# Fitting a nanobody to a Nocardia ATP-binding protein

The target, an ATP-binding protein from Nocardia (possibly one domain of it): MSEWISRPATETRVVGVRVPADLSQLTMLRALAETVSLIAEFAVDEVTDIRVALDEVATALIVAALPDGAVECEFEFDERGIKVRAESVVTVPDALDEHGFAWQVLATITEDLAAQRKPFDSDLGGYPISVEFSQLRTGSGPR

The starting nanobody: QVQLQESGGGLVQAGGSLRLSCAASGNPFYTLLVGWYRQAPGKEREFVAAILYSGGAFYADSVKGRFTISRDNAKNTVYLQMNSLKPEDTAVYYCASGANLYWGQGTQVTVSS

Co-folded model of the target and the binder:
Amino acid sequence: MSEWISRPATETRVVGVRVPADLSQLTMLRALAETVSLIAEFAVDEVTDIRVALDEVATALIVAALPDGAVECEFEFDERGIKVRAESVVTVPDALDEHGFAWQVLATITEDLAAQRKPFDSDLGGYPISVEFSQLRTGSGPR
Amino acid sequence: QVQLQESGGGLVQAGGSLRLSCAASGNPFYTLLVGWYRQAPGKEREFVAAILYSGGAFYADSVKGRFTISRDNAKNTVYLQMNSLKPEDTAVYYCASGANLYWGQGTQVTVSS
């Protein structure tokens, strides 16, 4: 269960972007992640961790995406933290190696890192995949 | 894109030390997380160590306490200091980045007994 959604007294904001699955689009995704993290008042180290996690996830999805495919990223945030979700349709069922050490590093620097994989979808021509992670903001209270 | 070039490998006696370098050229965006991997003959490639742009370091259990990863962001270079080397450390060592999209050509490390 997500304790994030059940918490009272904070206004949750959602922003998202859908870009072509092209490595050149990582600049847009980075800029959005950094902007959202700064608006949410994350510390510099936390912004860096969020950016690393997004860069690794988005790169893996872009490389595995269908020809002419897209990657969609959604950022849900409030004063307590941020939840990031990245989605695409990929060409192979085992895209994004959850047993690799990069995944283990990401799991260490983020919270609730997970991937959801669907079987081949003949209408889409590939395997839908969704990856999400969150980060709680340290020092979010008044000083 | 980024190009990665390893250097510093060689032949060393057991108990000795070597320092490997991974020099990156191109877009530094692809060096936010850099990893070292190794592959011994007839074995699968295995993780050795990784470092974040901020300096956070991660190690395989087999090398903890003996290897130290570091980086100089001004030079866009990642280092692997390998101390107390054992014959079991003999392998080709590779650096990788960008969700393992980019790999170097590898540098041979041979530890003789």
């Amino acid at each position: 269960m997500s304790e994030w959604i059940s918490r009272p007294a904070t206004e949750t904001r959602v922003v998202g972007v859908r870009v072509p699955a092209d490595l050149s689009q990582l600049t847009m995704l980075r800029a959005l992640a950094e902007t959202v993290s700064l608006i949410a008042e994350f510390a510099v180290d936390e912004v860096t961790d969020i950016r690393v996690a997004l860069d690794e996830v988005a790169t893996a999805l872009i490389v595995a995406a269908l020809p002419d495919g897209a990657v969609e990223c959604e950022f849900e945030f409030d004063e307590r933290g941020i939840k990031v979700r990245a989605e695409s349709v990929v060409t192979v069922p085992d895209a994004l190696d959850e047993h690799g050490f990069a995944w283990q590093v990401l799991a260490t620097i983020t919270e609730d890192l997970a991937a959801q994989r669907k079987p081949f979808d003949s209408d889409l021509g590939g395997y839908p995949i969704s990856v999400e992670f969150s980060q709680l903001r340290t020092g979010s209270g008044p000083r | 894109q980024v190009q990665l070039q390893e250097s510093g490998g060689g032949l060393v006696q057991a108990g000795g030390s070597l320092r490997l370098s991974c020099a990156a050229s191109g877009n530094p965006f692809y060096t936010l997380l850099v990893g070292w991997y190794r592959q011994a003959p007839g074995k699968e490639r295995e993780f050795v160590a990784a470092i974040l742009y901020s300096g956070g370091a991660f190690y395989a259990d087999s090398v903890k306490g003996r290897f130290t990863i570091s980086r100089d962001n001004a030079k866009n270079t990642v280092y692997l200091q390998m101390n107390s080397l054992k014959p079991e450390d003999t392998a080709v060592y590779y650096c990788a980045s960008g969700a393992n999209l980019y790999w170097g050509q590898g540098t041979q490390v041979t530890v003789s007994s």

The target's site is helical, with a hydrophobic patch (V52, F101, V105, I109), charged residues (R30, R51, D55, E56) and a stretch through T59 to V63. The nanobody meets it with all three binding loops, CDR1 to CDR3, plus framework residue F47. Numbering runs sequentially along each chain.

All structures and binding changes here are computed predictions, not laboratory observations. Each round modifies the working design, meaning the best one so far.

## Round 1: G98->K

If we introduce G98->K, does binding go down? No, it is predicted to hold steady.

This CDR3 glycine only grazes the target's E56 and T59. Lysine forms a salt bridge to target D55 and a hydrogen bond to T59, but sits near the positive R30, where repulsion may cancel the benefit. Glycine stays.

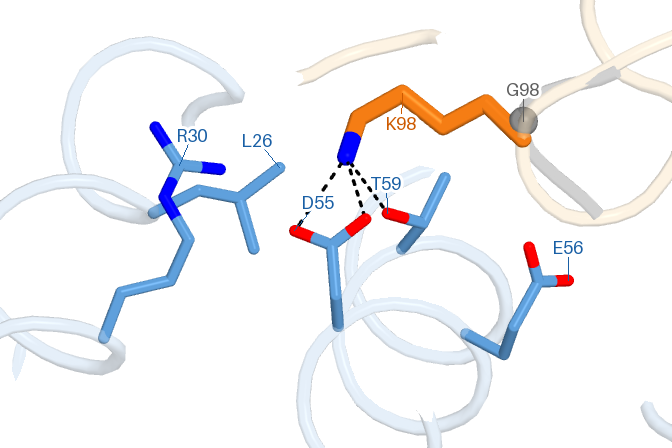
G98->K near target R30, D55 and T59, with the old residue gray, the new one orange and target residues blue. These views use one predicted model apiece and draw its polar contacts as dashes; the text counts only contacts that most of the models share.

## Round 2: L101->I

Is L101->I an upgrade? No, more of a predicted sidegrade.

Leucine in CDR3 rests against target V63, while isoleucine merely brushes T59. The V63 contact seems dispensable, at least with a hydrophobic replacement. Leucine stays.

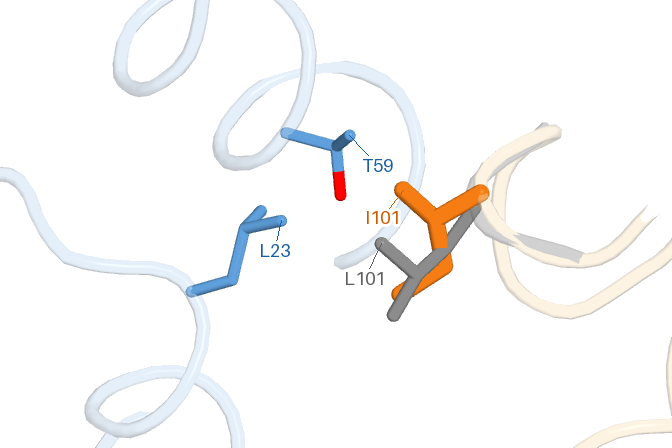
L101->I near target L23 and T59, with the old binder overlaid on the new pose.

## Round 3: G98->A

Does G98->A make the binder stickier? No, it is modelled as about equally sticky.

Like glycine, alanine hardly reaches the target's E56 and T59. A methyl group is probably too small to matter, and it is not kept.

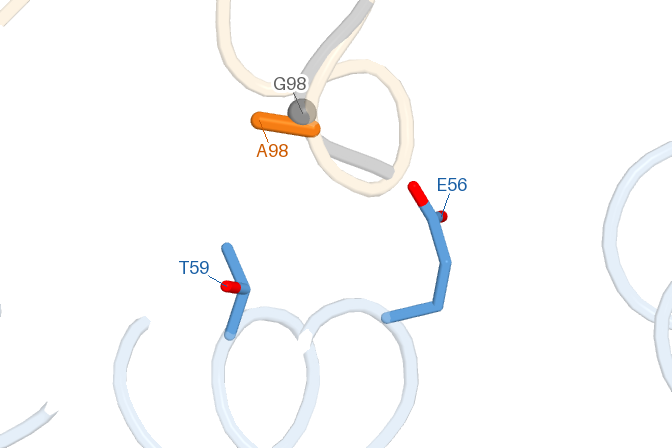
G98->A beside target E56 and T59.

## Round 4: F58->H

Does F58->H cost us anything? Yes, predicted binding falls.

This CDR2 phenylalanine lies against the target's F101, V105 and T108. The histidine variant cannot be placed reliably, so its contacts are unknown, but a smaller, more polar ring plausibly suits this greasy patch less well. We keep phenylalanine.

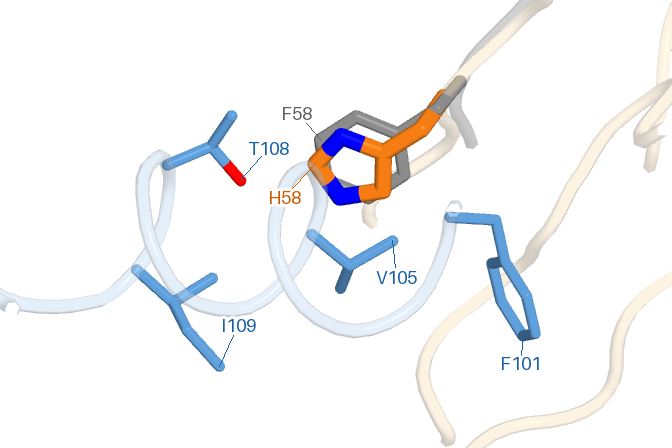
F58->H beside target F101, V105, T108 and I109.

## Round 5: A99->P

Is A99->P bad news for binding? Yes, predicted binding suffers badly.

Alanine in CDR3 touches target T59, and its backbone hydrogen-bonds to E56. Proline lacks a backbone NH and restricts loop shape, either of which could disrupt that bond, though there is no dependable pose to check. Proline is dropped.

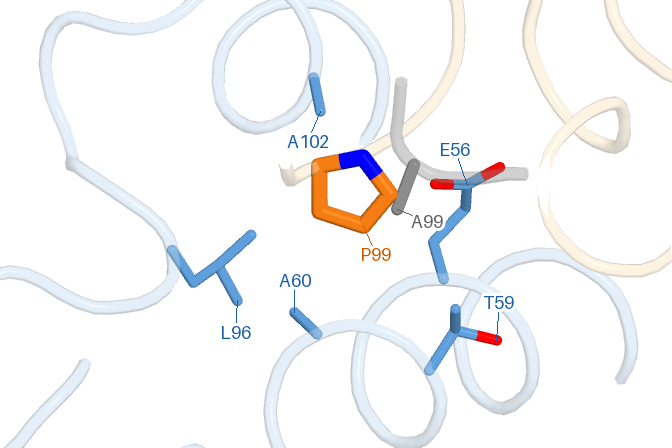
A99->P near target E56, T59 and A60.

## Round 6: F58->L and G98->L

Are F58->L and G98->L an upgrade over the working design? No, they are a large predicted downgrade.

The pair replaces the ring lying on the target's F101, V105 and T108 and adds bulk near E56 and T59. Neither leucine can be located with confidence, and this round alone cannot divide the blame. Neither is kept.

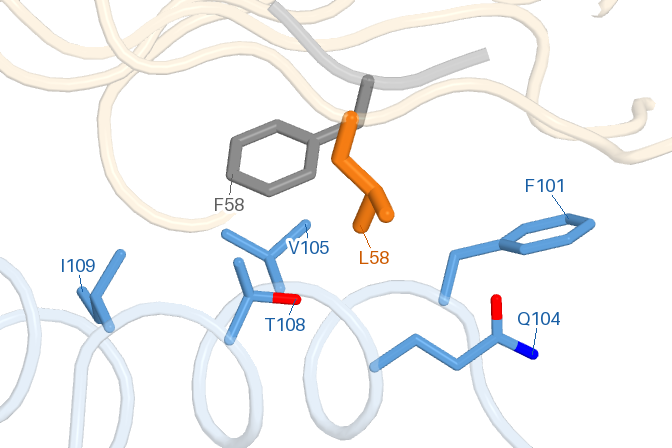
F58->L near target F101, V105 and T108.

## Round 7: L52->W

If we introduce L52->W, does binding go down? Yes, it is predicted to drop sharply.

This CDR2 leucine nestles against the target's V52 and I109. Tryptophan is also hydrophobic but may be too large for the space; the variant's position is too uncertain to tell. Leucine remains.

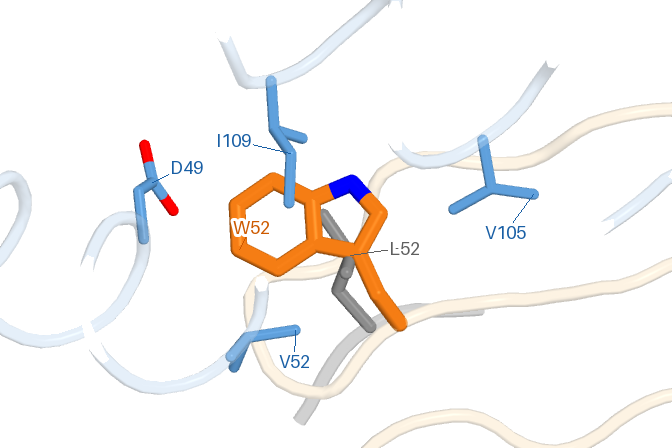
L52->W among target D49, V52, V105 and I109.

## Round 8: F29->T

Is F29->T an upgrade? No, it computes as a sidegrade.

Phenylalanine in CDR1 leans on the target's L26, R30 and D55, whereas threonine hydrogen-bonds to R30. Binder Y30 and Y37 pick up target R30 and F101 respectively, while binder L101 leaves target V63. Gains and losses seem to balance, and phenylalanine stays.

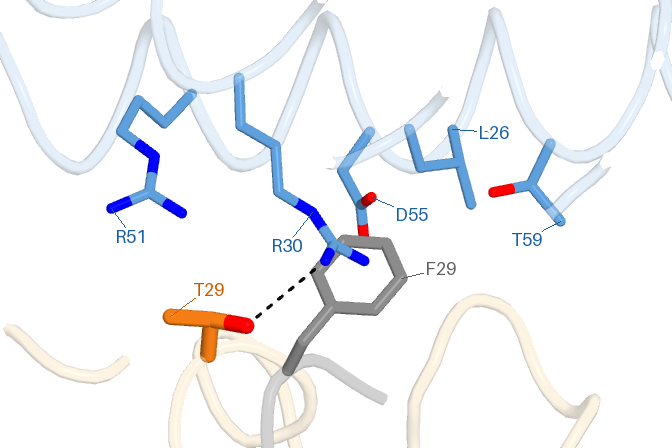
F29->T near target L26, R30 and D55.

## Round 9: F29->K and A99->Y

Do F29->K and A99->Y make the binder stickier? No, it is predicted to be far less sticky.

No trustworthy pose emerges. Lysine could be repelled by target R30, which phenylalanine touches, or tyrosine could crowd alanine's spot by target E56 and T59. The effects cannot be separated, and both substitutions are discarded.

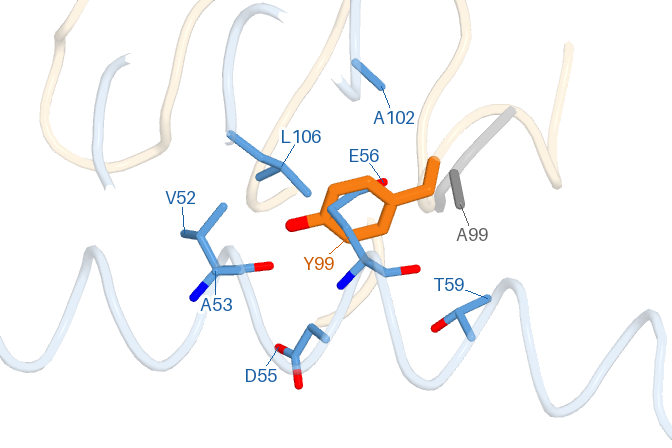
A99->Y near target D55, E56 and T59, with the variant overlaid on the earlier design's pose.

## Round 10: L101->Q

Does L101->Q cost us anything? Yes, a great deal of predicted binding.

Glutamine's contacts are unresolved. Since isoleucine gives up leucine's contact with target V63 harmlessly, that loss is an unlikely explanation by itself. The position may instead need hydrophobic character. Leucine stays.

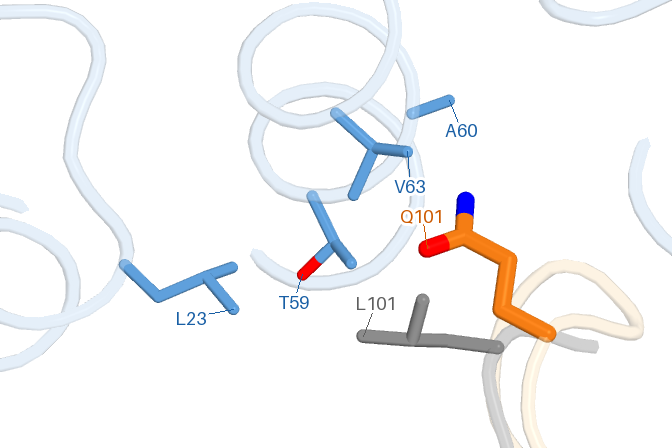
L101->Q near target L23, T59, A60 and V63.

## Round 11: Y30->D

Is Y30->D bad news for binding? No, good news: predicted binding rises.

Tyrosine in CDR1 rests on target L26, while aspartate forms a salt bridge with target R30. Binder F29 and L33 also gain contact with target R51 and V52 respectively. Together these apparently outweigh losing binder A99's backbone bond to target E56 and binder L101's contact with target V63. Y30->D enters the working design.

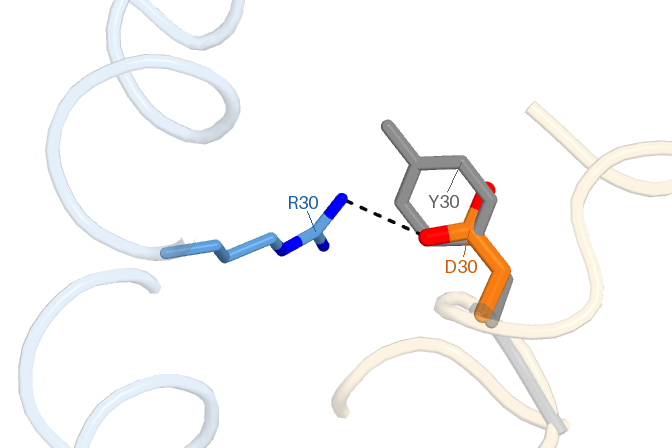
Y30->D beside target R30, with the old binder overlaid on the new pose.

## Round 12: F29->Y and L32->Q

Are F29->Y and L32->Q an upgrade over the working design? No, a predicted downgrade.

Within CDR1, tyrosine keeps phenylalanine's contact with target R51. Leucine touches target R51 and V52, but glutamine retains only V52. A polar amide against valine may be the trouble, although neither substitution is tested alone. Both are dropped.

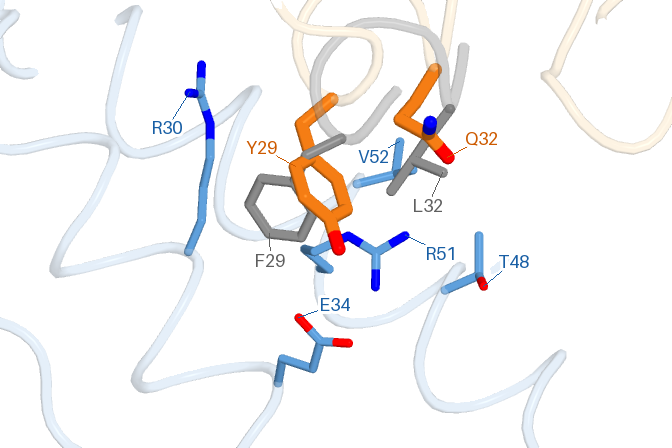
L32->Q and F29->Y near target R30, R51 and V52.

## Round 13: G98->L

If we introduce G98->L, does binding go down? No, it is predicted to go up.

Glycine now just skims target D55. Leucine settles against D55 and T59, probably filling space that alanine cannot, without lysine's charge. Binder L52 regains target I109, and binder A99 recovers its backbone bond to target E56.

We keep G98->L. The result casts suspicion on F58->L in round 6, though that design also lacks Y30->D.

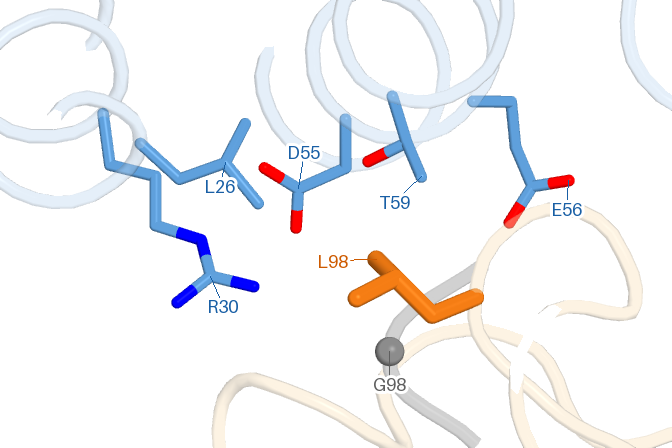
G98->L near target D55, E56 and T59.

## Round 14: Y53->E and L98->K

Are Y53->E and L98->K an upgrade? Yes, a predicted upgrade.

In CDR2, a tyrosine that scarcely reaches target T48 becomes a glutamate salt-bridged to R51. In CDR3, lysine preserves leucine's contact with target T59 and pairs with D55, though it lies near the like-charged R30.

Elsewhere, binder D30 loses its bridge to target R30. Binder L32 trades target R51 for D55, binder L33 leaves target V52, and binder L101 regains target V63. Charge pairing plausibly drives the gain, but neither substitution can take sole credit. Both carry forward.

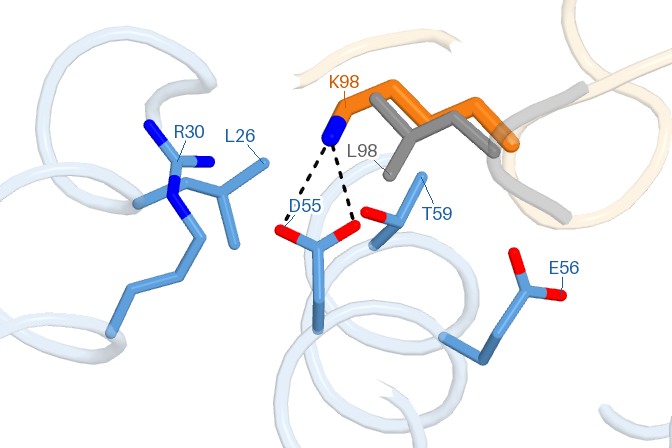
L98->K near target R30, D55 and T59.

## Round 15: A99->Q

Does A99->Q make the binder stickier? Yes, it is modelled as stickier.

Glutamine keeps alanine's backbone bond to target E56 and adds hydrogen bonds to that residue's side chain and backbone. Its packing extends from target T59 to E56 and A60, and binder L101 also reaches target T59. A flexible, polar side chain appears well matched here, and it is kept.

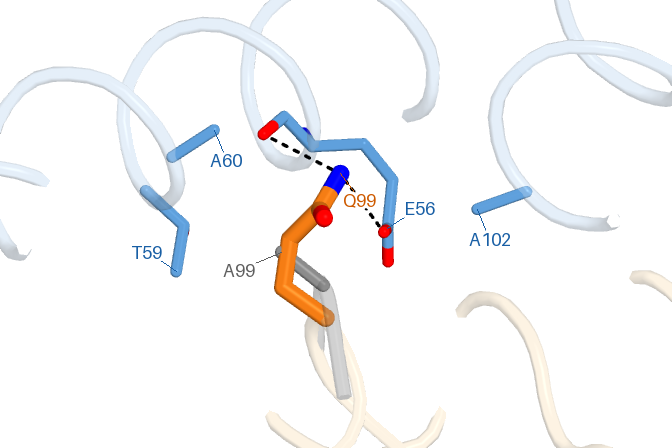
A99->Q among target E56, T59, A60 and A102.

## The result: Y30->D, Y53->E, G98->K and A99->Q

The best design overall: QVQLQESGGGLVQAGGSLRLSCAASGNPFDTLLVGWYRQAPGKEREFVAAILESGGAFYADSVKGRFTISRDNAKNTVYLQMNSLKPEDTAVYYCASKQNLYWGQGTQVTVSS

It is predicted to bind far better than the starting nanobody, and its interface is modelled with confidence.

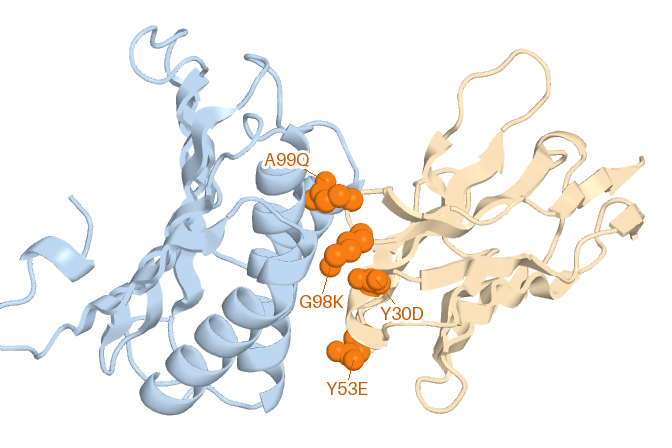
The final complex, with the target pale blue, the binder pale orange and side chains that differ from the start as orange spheres.

## What this target wants

The predictions favor a hydrophobic core, with binder L32, L33, F47, A50, L52 and F58 covering the target's V52, F101, V105 and I109. Binder position 58 prefers phenylalanine to histidine, and 52 prefers leucine to bulky tryptophan.

Around that core, they favor complementary polar groups: binder E53 facing target R51, binder K98 facing target D55, and binder Q99 hydrogen-bonding to target E56. Charge is not the only option at binder position 98, since leucine helps there while lysine alone is neutral in the starting design. Aspartate at binder position 30 helps when introduced, although its salt bridge does not last.

Binder position 29 tolerates threonine and 101 tolerates isoleucine, but the predictions argue strongly against proline at 99 and glutamine at 101. F58->L, F29->K, A99->Y, F29->Y and L32->Q also call for caution, though each appears only as part of a pair.